# Side-chain changes in a nanobody against an Acetobacteraceae DUF2384 protein

The target, a DUF2384 domain-containing protein or one domain of it: MRPSDPSRLGFLAALGEGDLGLVDAVREGLPVQVVDDVLETGQLTAAELDRLALPRKTLAHRRALGRLSAEQSDRLVRILRVIHEAEATFANPEKAHRWLRRPTAALADNAPLDLLDTDVGARRVETLLGRIAHGIAA

The starting binder, a nanobody (VHH): EVQLVESGGGQVETGGSLRLSCQASGSLDDMSFAAWFRQRPGKEREFVATIFLESDFKTYGSSVKGRFTISRDNAKSTVYLQMNSLKPEDTAVYYCYARIKKQDSWGQGTQVTVSS

This is the structural model for those sequences.
Amino acid sequence: MRPSDPSRLGFLAALGEGDLGLVDAVREGLPVQVVDDVLETGQLTAAELDRLALPRKTLAHRRALGRLSAEQSDRLVRILRVIHEAEATFANPEKAHRWLRRPTAALADNAPLDLLDTDVGARRVETLLGRIAHGIAA
Amino acid sequence: EVQLVESGGGQVETGGSLRLSCQASGSLDDMSFAAWFRQRPGKEREFVATIFLESDFKTYGSSVKGRFTISRDNAKSTVYLQMNSLKPEDTAVYYCYARIKKQDSWGQGTQVTVSS
């Protein structure tokens, strides 16, 4: 989805993805309501969030404080960035989310989503998405 | 479905101020967040500011931070963008955006022109 398309913005575009202002927001800690948005829009399930970014005990603590930590915010933004890129690459949210959850040989039989708990894993998934997008566009 | 209507655009000299309004057809209590984007001549639409409506948490694009302020008035179902110290580079069509659960809404846009 192009940023100039008036129909739909990716979730991270609404948080300022690609702008240095997002760096400041992450450093301050994102409002915990971002997690509610992620769950309500189906970007991640509660189980996936627990496994990849915010263990349930930690999330309960952060809800009482109203804000995520900088580290948690950075981790969540990393995951959402890759989800957004997958949605853009496939131009079909349902297909993108199915792809994210299916093991693939290109990732040593890991599901792409399961690699997003580290920066190294996320970079591998982004590289694969770039190859897919080049082949689709070409 | 929530309708969004922007107003308050116009022409102003460099250094001047404007306040944009984005009036929603429904309660702000049902919105997750609201945002302003702008499209400068020949450029893609870009992020300006977002407000999370429950927490009042605000974030700004780096080119406007310190000059622009996003705010809201729940009684009027309206989100505002106060734009101070305007520069010619701020000339753009400004769009209001809101997300209500899984649905997105855009306003029609309002023109802001900053003369040198």

The site spans helical residues of the target, including F11, A14, L15, D24 and the stretch from Q33 to T41, with loop residues such as L9 and P31. Binder F33 (CDR1) and T50 (CDR2) meet target A14, while binder F52 and F57 (CDR2) cover target P31. CDR3 reaches target R8, L9 and E40, and framework residues extend the interface. Numbering is sequential along each chain, not by an antibody scheme. All structures are modelled, and every binding outcome is a prediction drawn from them, not a measurement. The baseline is the best design so far.

Variant 1. T50→I and S55→Y alter CDR2 of the starting binder. T50 hydrogen-bonds to the backbone of target A14, and S55 grazes target P31 and Q33. The variant is likely a far poorer binder than the baseline and is dropped. No reliable bound arrangement emerges. Isoleucine lacks threonine's hydroxyl and tyrosine is much bulkier than serine, so either could be responsible.

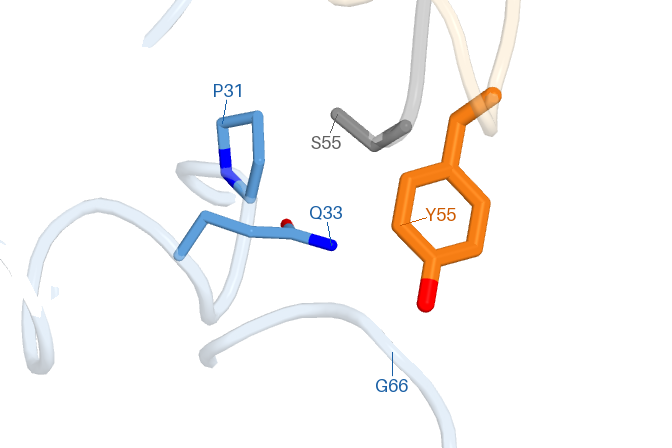
Binder S55→Y beside target P31, Q33 and G66, with the old side chain gray, the new one orange and target residues blue. In every panel, a dashed line is a polar contact in that particular model; the text follows the consensus of the predictions, so the two can differ.

Variant 2. The changes are F52→W in CDR2 and D104→V in CDR3. F52 rests against target L15, P31 and V34, and D104 forms a salt bridge with target R8. The variant is predicted to bind more tightly and becomes the baseline. W52 keeps the old contacts and also reaches target Q33 and D37, while V104 has no lasting partner. Binder S55 gains a hydrogen bond to target Q33, and binder R99 trades its bond to the target L9 backbone for contact with T41. The larger indole ring plausibly covers this patch better, although neither change is tested alone.

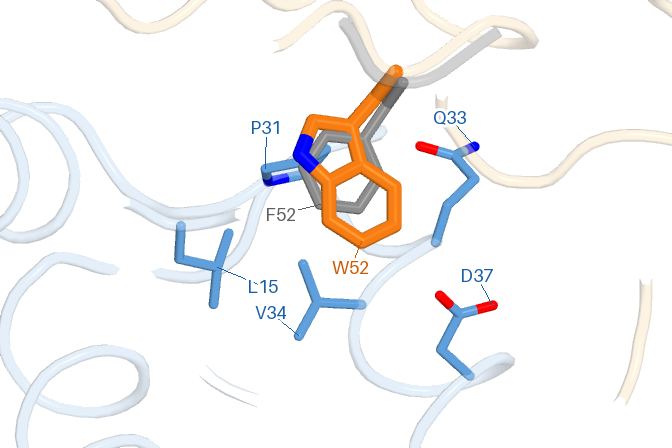
Binder F52→W beside target L15, P31, Q33, V34 and D37.

Variant 3. F33→Y, W52→L and R99→H involve all three CDRs. F33 touches target A14, W52 spans the patch around target P31, and R99 pairs with target D37 while contacting F11 and T41. The changes are expected to make the nanobody bind far worse and are discarded. The binder cannot be placed with confidence. Leucine offers less surface than tryptophan, and a short, mostly neutral histidine probably cannot keep the salt bridge.

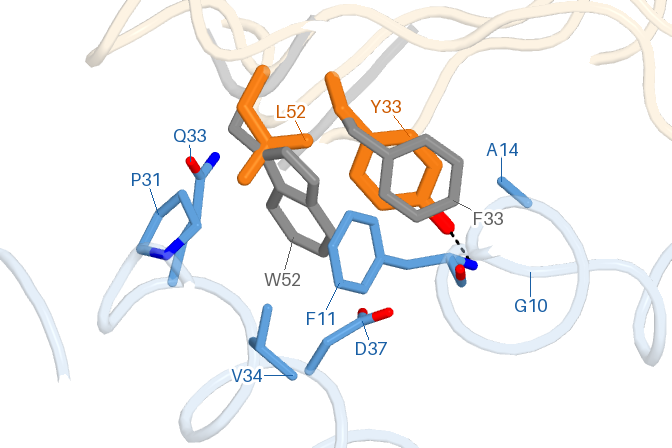
Binder W52→L and F33→Y near target F11, A14, P31, Q33, V34 and D37.

Variant 4. T50→Y and E54→L in CDR2 accompany R99→N in CDR3. T50 bonds to target A14, E54 touches target Q33 near the like-charged D36, and R99 pairs with target D37. The predicted result is a large loss, and the baseline stands. No dependable complex is obtained. Any relief of repulsion at position 54 may be outweighed by crowding at 50 or loss of charge at 99.

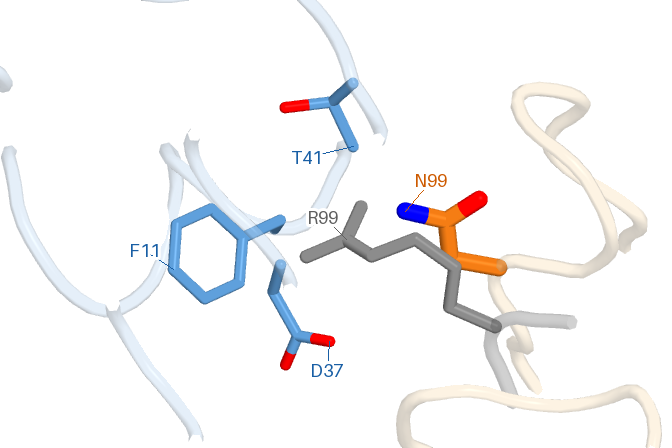
Binder R99→N beside target F11, D37 and T41.

Variant 5. F33→M, E54→L and S55→L replace the ring on target A14 and the CDR2 pair that meets target Q33. This is likely a much poorer binder than the baseline and is set aside. Its position on the target is uncertain. Leucine cannot reproduce serine's side-chain hydrogen bond, which is one possible cause.

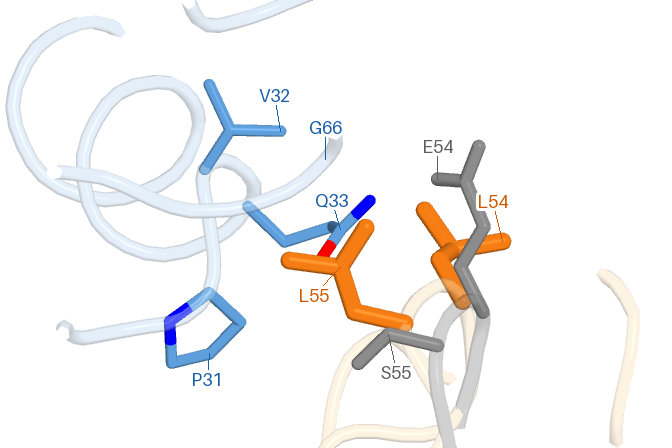
Binder S55→L and E54→L, laid onto the earlier design's pose, near target P31, V32, Q33 and G66.

Variant 6. M31→L in CDR1 joins I100→K and K102→R in CDR3. Of the old residues only K102 has a steady partner, target E40. The variant is predicted to bind more loosely and is not kept. R102 lies against target T41, while binder W52, R99 and K101 lose contact with target D37, T41 and E40, respectively. L31 and K100 make no persistent contact, so any effect of theirs is probably indirect, perhaps through loop shape.

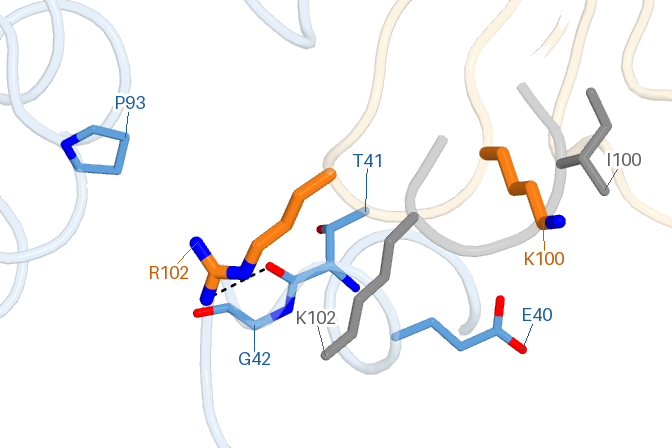
Binder K102→R and I100→K with target E40, T41, G42 and P93.

Variant 7. E54→D and S55→T alter the CDR2 residues that respectively touch and hydrogen-bond to target Q33. The changes are computed to make binding far worse, so the baseline stays. D54 still touches Q33, but T55 only brushes it, without the hydrogen bond, and binder W52 loses target D37. Because threonine retains a hydroxyl, the result suggests that this turn depends on exact size and geometry as well as chemical class.

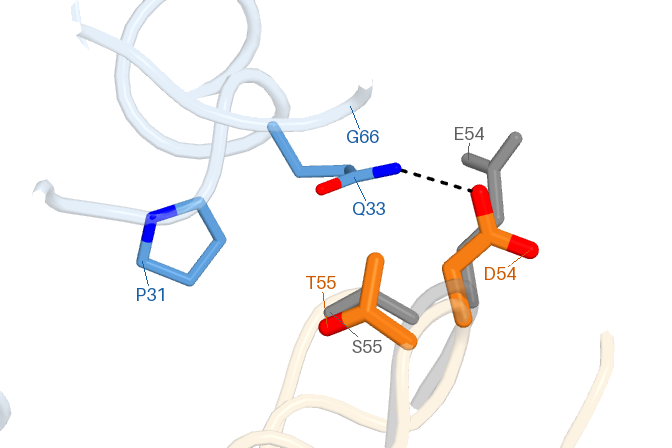
Binder S55→T and E54→D beside target P31, Q33 and G66.

Variant 8. M31→L and K102→R return, now with S32→R in CDR1. M31 has no steady partner, S32 hydrogen-bonds to target D37, and K102 touches target E40. The prediction is a gain, and all three changes enter the baseline. R32 lies along target D36 and D37 and forms a salt bridge with E40, while R102 hydrogen-bonds to the backbone of target T41. A long, positive side chain appears to suit this acidic helix. The contrast with variant 6 could reflect adding R32, keeping I100, or both.

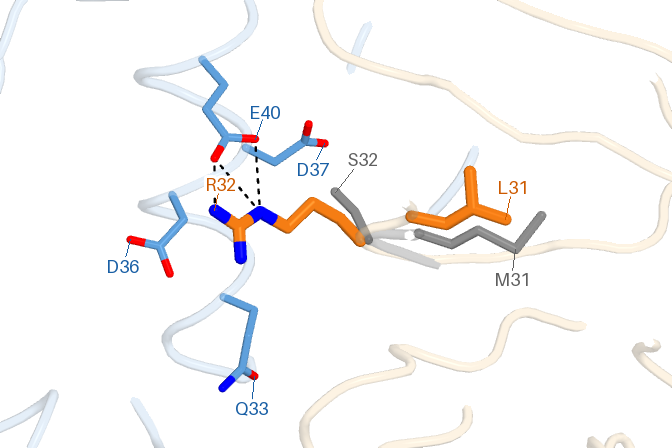
Binder S32→R and M31→L with target Q33, D36, D37 and E40.

Variant 9. The changes are F33→W, T50→I and S55→Q. F33 and T50 sit on target A14, and S55 bonds to target Q33. The variant is likely a far poorer binder and is dropped. The binder shifts, with W33 and I50 meeting target F11 and W33 bonding to D37. The hydrogen bonds from positions 50 and 55 vanish, and binder R32 and R102 lose packing against target D37 and T41. The added bulk probably displaces the binder at a cost that the new contacts do not repay.

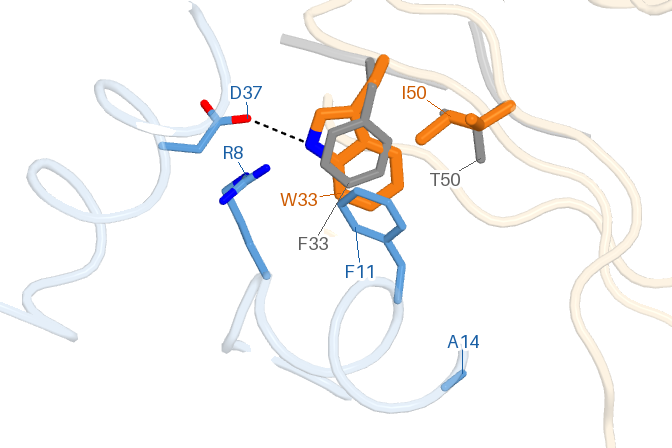
Binder F33→W and T50→I near target R8, F11, A14 and D37.

Variant 10. F33→Y and A34→V are neighbours in CDR1. F33 touches target A14, while A34 has no stable contact. The variant is predicted to bind about as tightly as the baseline, which is retained. Y33 keeps the contact with A14 and V34 gains none, consistent with a ring doing much the same job as before.

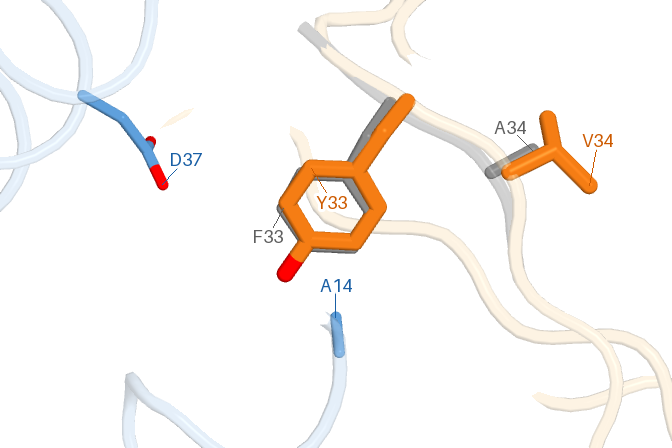
Binder F33→Y and A34→V with target A14 and D37.

Variant 11. F33→Y is combined with I100→K and K101→G in CDR3. F33 meets target A14, I100 has no steady partner, and K101 grazes target T41. The changes are expected to make binding worse and are not adopted. Contacts at these positions are unchanged and do not explain the result. I100→K also occurs in variant 6, so the isoleucine may support the loop, although glycine could loosen it too.

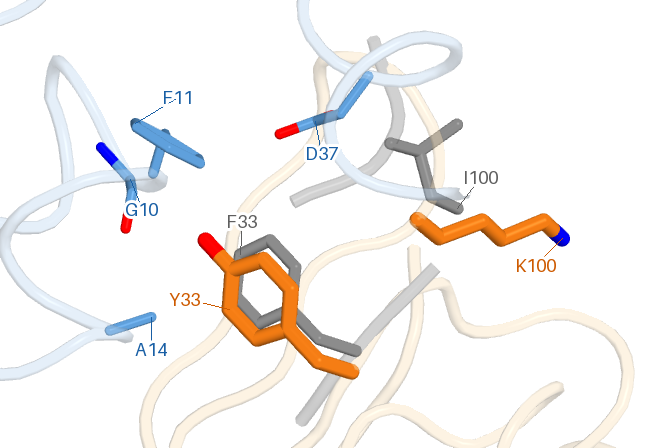
Binder F33→Y and I100→K with target G10, F11, A14 and D37.

Variant 12. F33→Y is paired with V104→G in CDR3. F33 rests on target A14, and V104 makes no lasting contact. The computed outcome is a loss, leaving the baseline in place. Y33 stays on A14, and G104 only skims target S7. The contacts offer no clear cause, but glycine may make CDR3 more flexible.

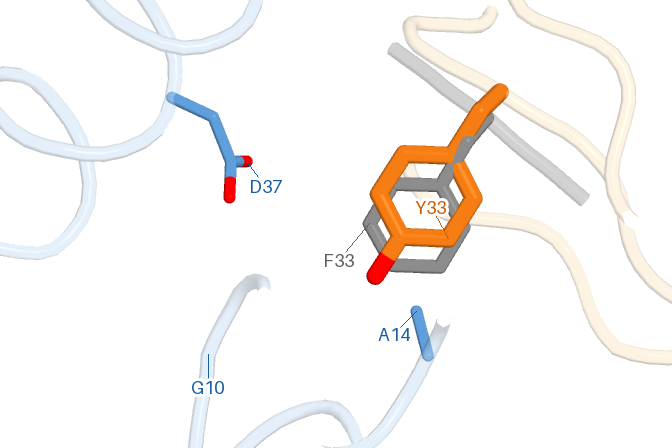
Binder F33→Y beside target G10, A14 and D37.

Variant 13. E54→S and S55→R in CDR2 come with Y97→D in CDR3. E54 and S55 engage target Q33, and Y97 lightly touches target L9. This is likely a much poorer binder than the baseline and is discarded. No trustworthy binding mode is found. Arginine may be too large for position 55, and aspartate puts a charge where an aromatic ring could have supported the fold.

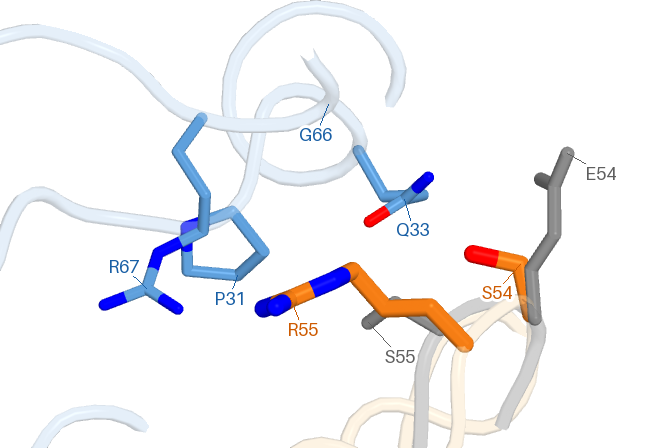
Binder S55→R and E54→S, laid onto the earlier design's pose, near target P31, Q33, G66 and R67.

Variant 14. The changes are F33→D, F57→L and R99→P. F33 covers target A14, F57 lies against target P31 and R67, and R99 pairs with target D37. The variant is predicted to bind far more loosely and is not kept. The complex is too uncertain to assign contacts. Plausible causes include the loss of aromatic packing, a negative charge near target D37, and a proline that removes the salt bridge and constrains the backbone.

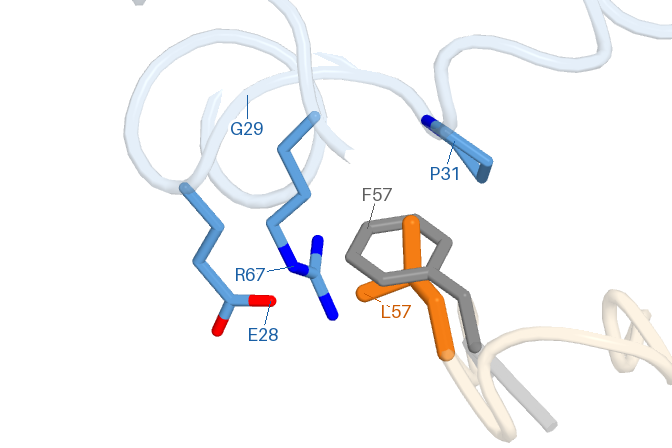
Binder F57→L beside target E28, G29, P31 and R67.

Variant 15. L28→I and F33→Y both lie in CDR1. L28 has no steady partner, and F33 touches target A14. The changes are modelled to make binding worse, and the baseline holds. I28 gains no contact and Y33 remains on A14, so the contacts leave the loss unexplained.

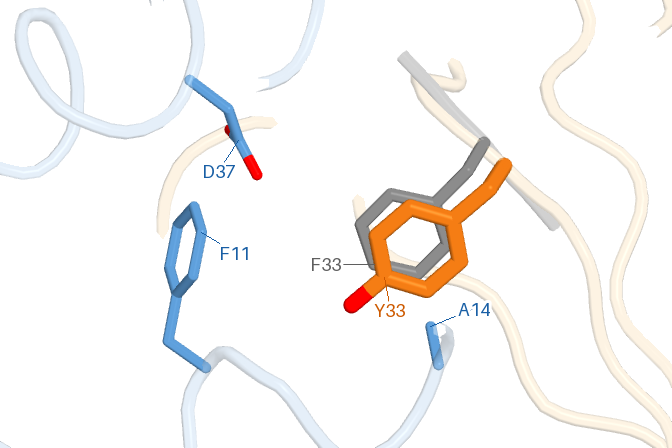
Binder F33→Y beside target F11, A14 and D37.

The best design is variant 8, carrying M31→L, S32→R, F52→W, K102→R and D104→V: EVQLVESGGGQVETGGSLRLSCQASGSLDDLRFAAWFRQRPGKEREFVATIWLESDFKTYGSSVKGRFTISRDNAKSTVYLQMNSLKPEDTAVYYCYARIKRQVSWGQGTQVTVSS

It is predicted to bind far better than the starting nanobody, with moderate confidence in the modelled interface.

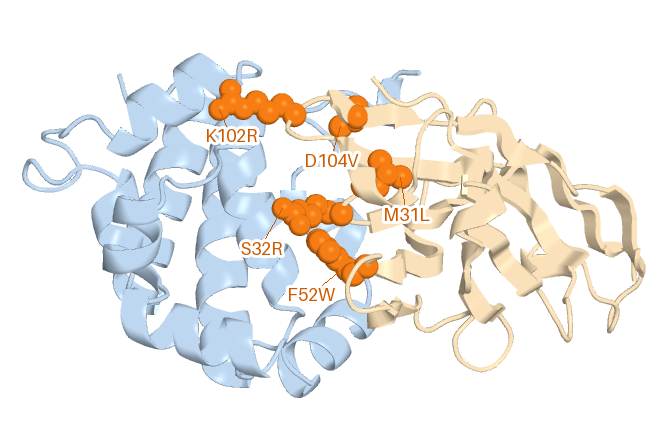
The final complex, with the target pale blue, the binder pale orange and side chains that differ from the start as orange spheres.

The predictions favor a binder that covers the target's nonpolar patches with aromatic rings and meets its acidic helix with arginines. Binder W52 spans target L15, P31 and V34, flanked by binder F33 on target A14 and F57 on target P31 and R67. Binder R32, R99 and R102 engage target E40, D37 and T41, respectively. Small hydroxyl side chains, T50 and S55, supply hydrogen bonds to target A14 and Q33. In the framework, F37, F47 and W106 add packing, while S62 and K65 meet target D19 and D24.

The predictions disfavor replacing binder T50, E54, S55 or R99, since every variant that does so fares far worse. They also argue against lysine at 100 and glycine at 101 or 104, and show no benefit from tyrosine at 33. Because every variant combines changes, these preferences for individual positions remain inferences.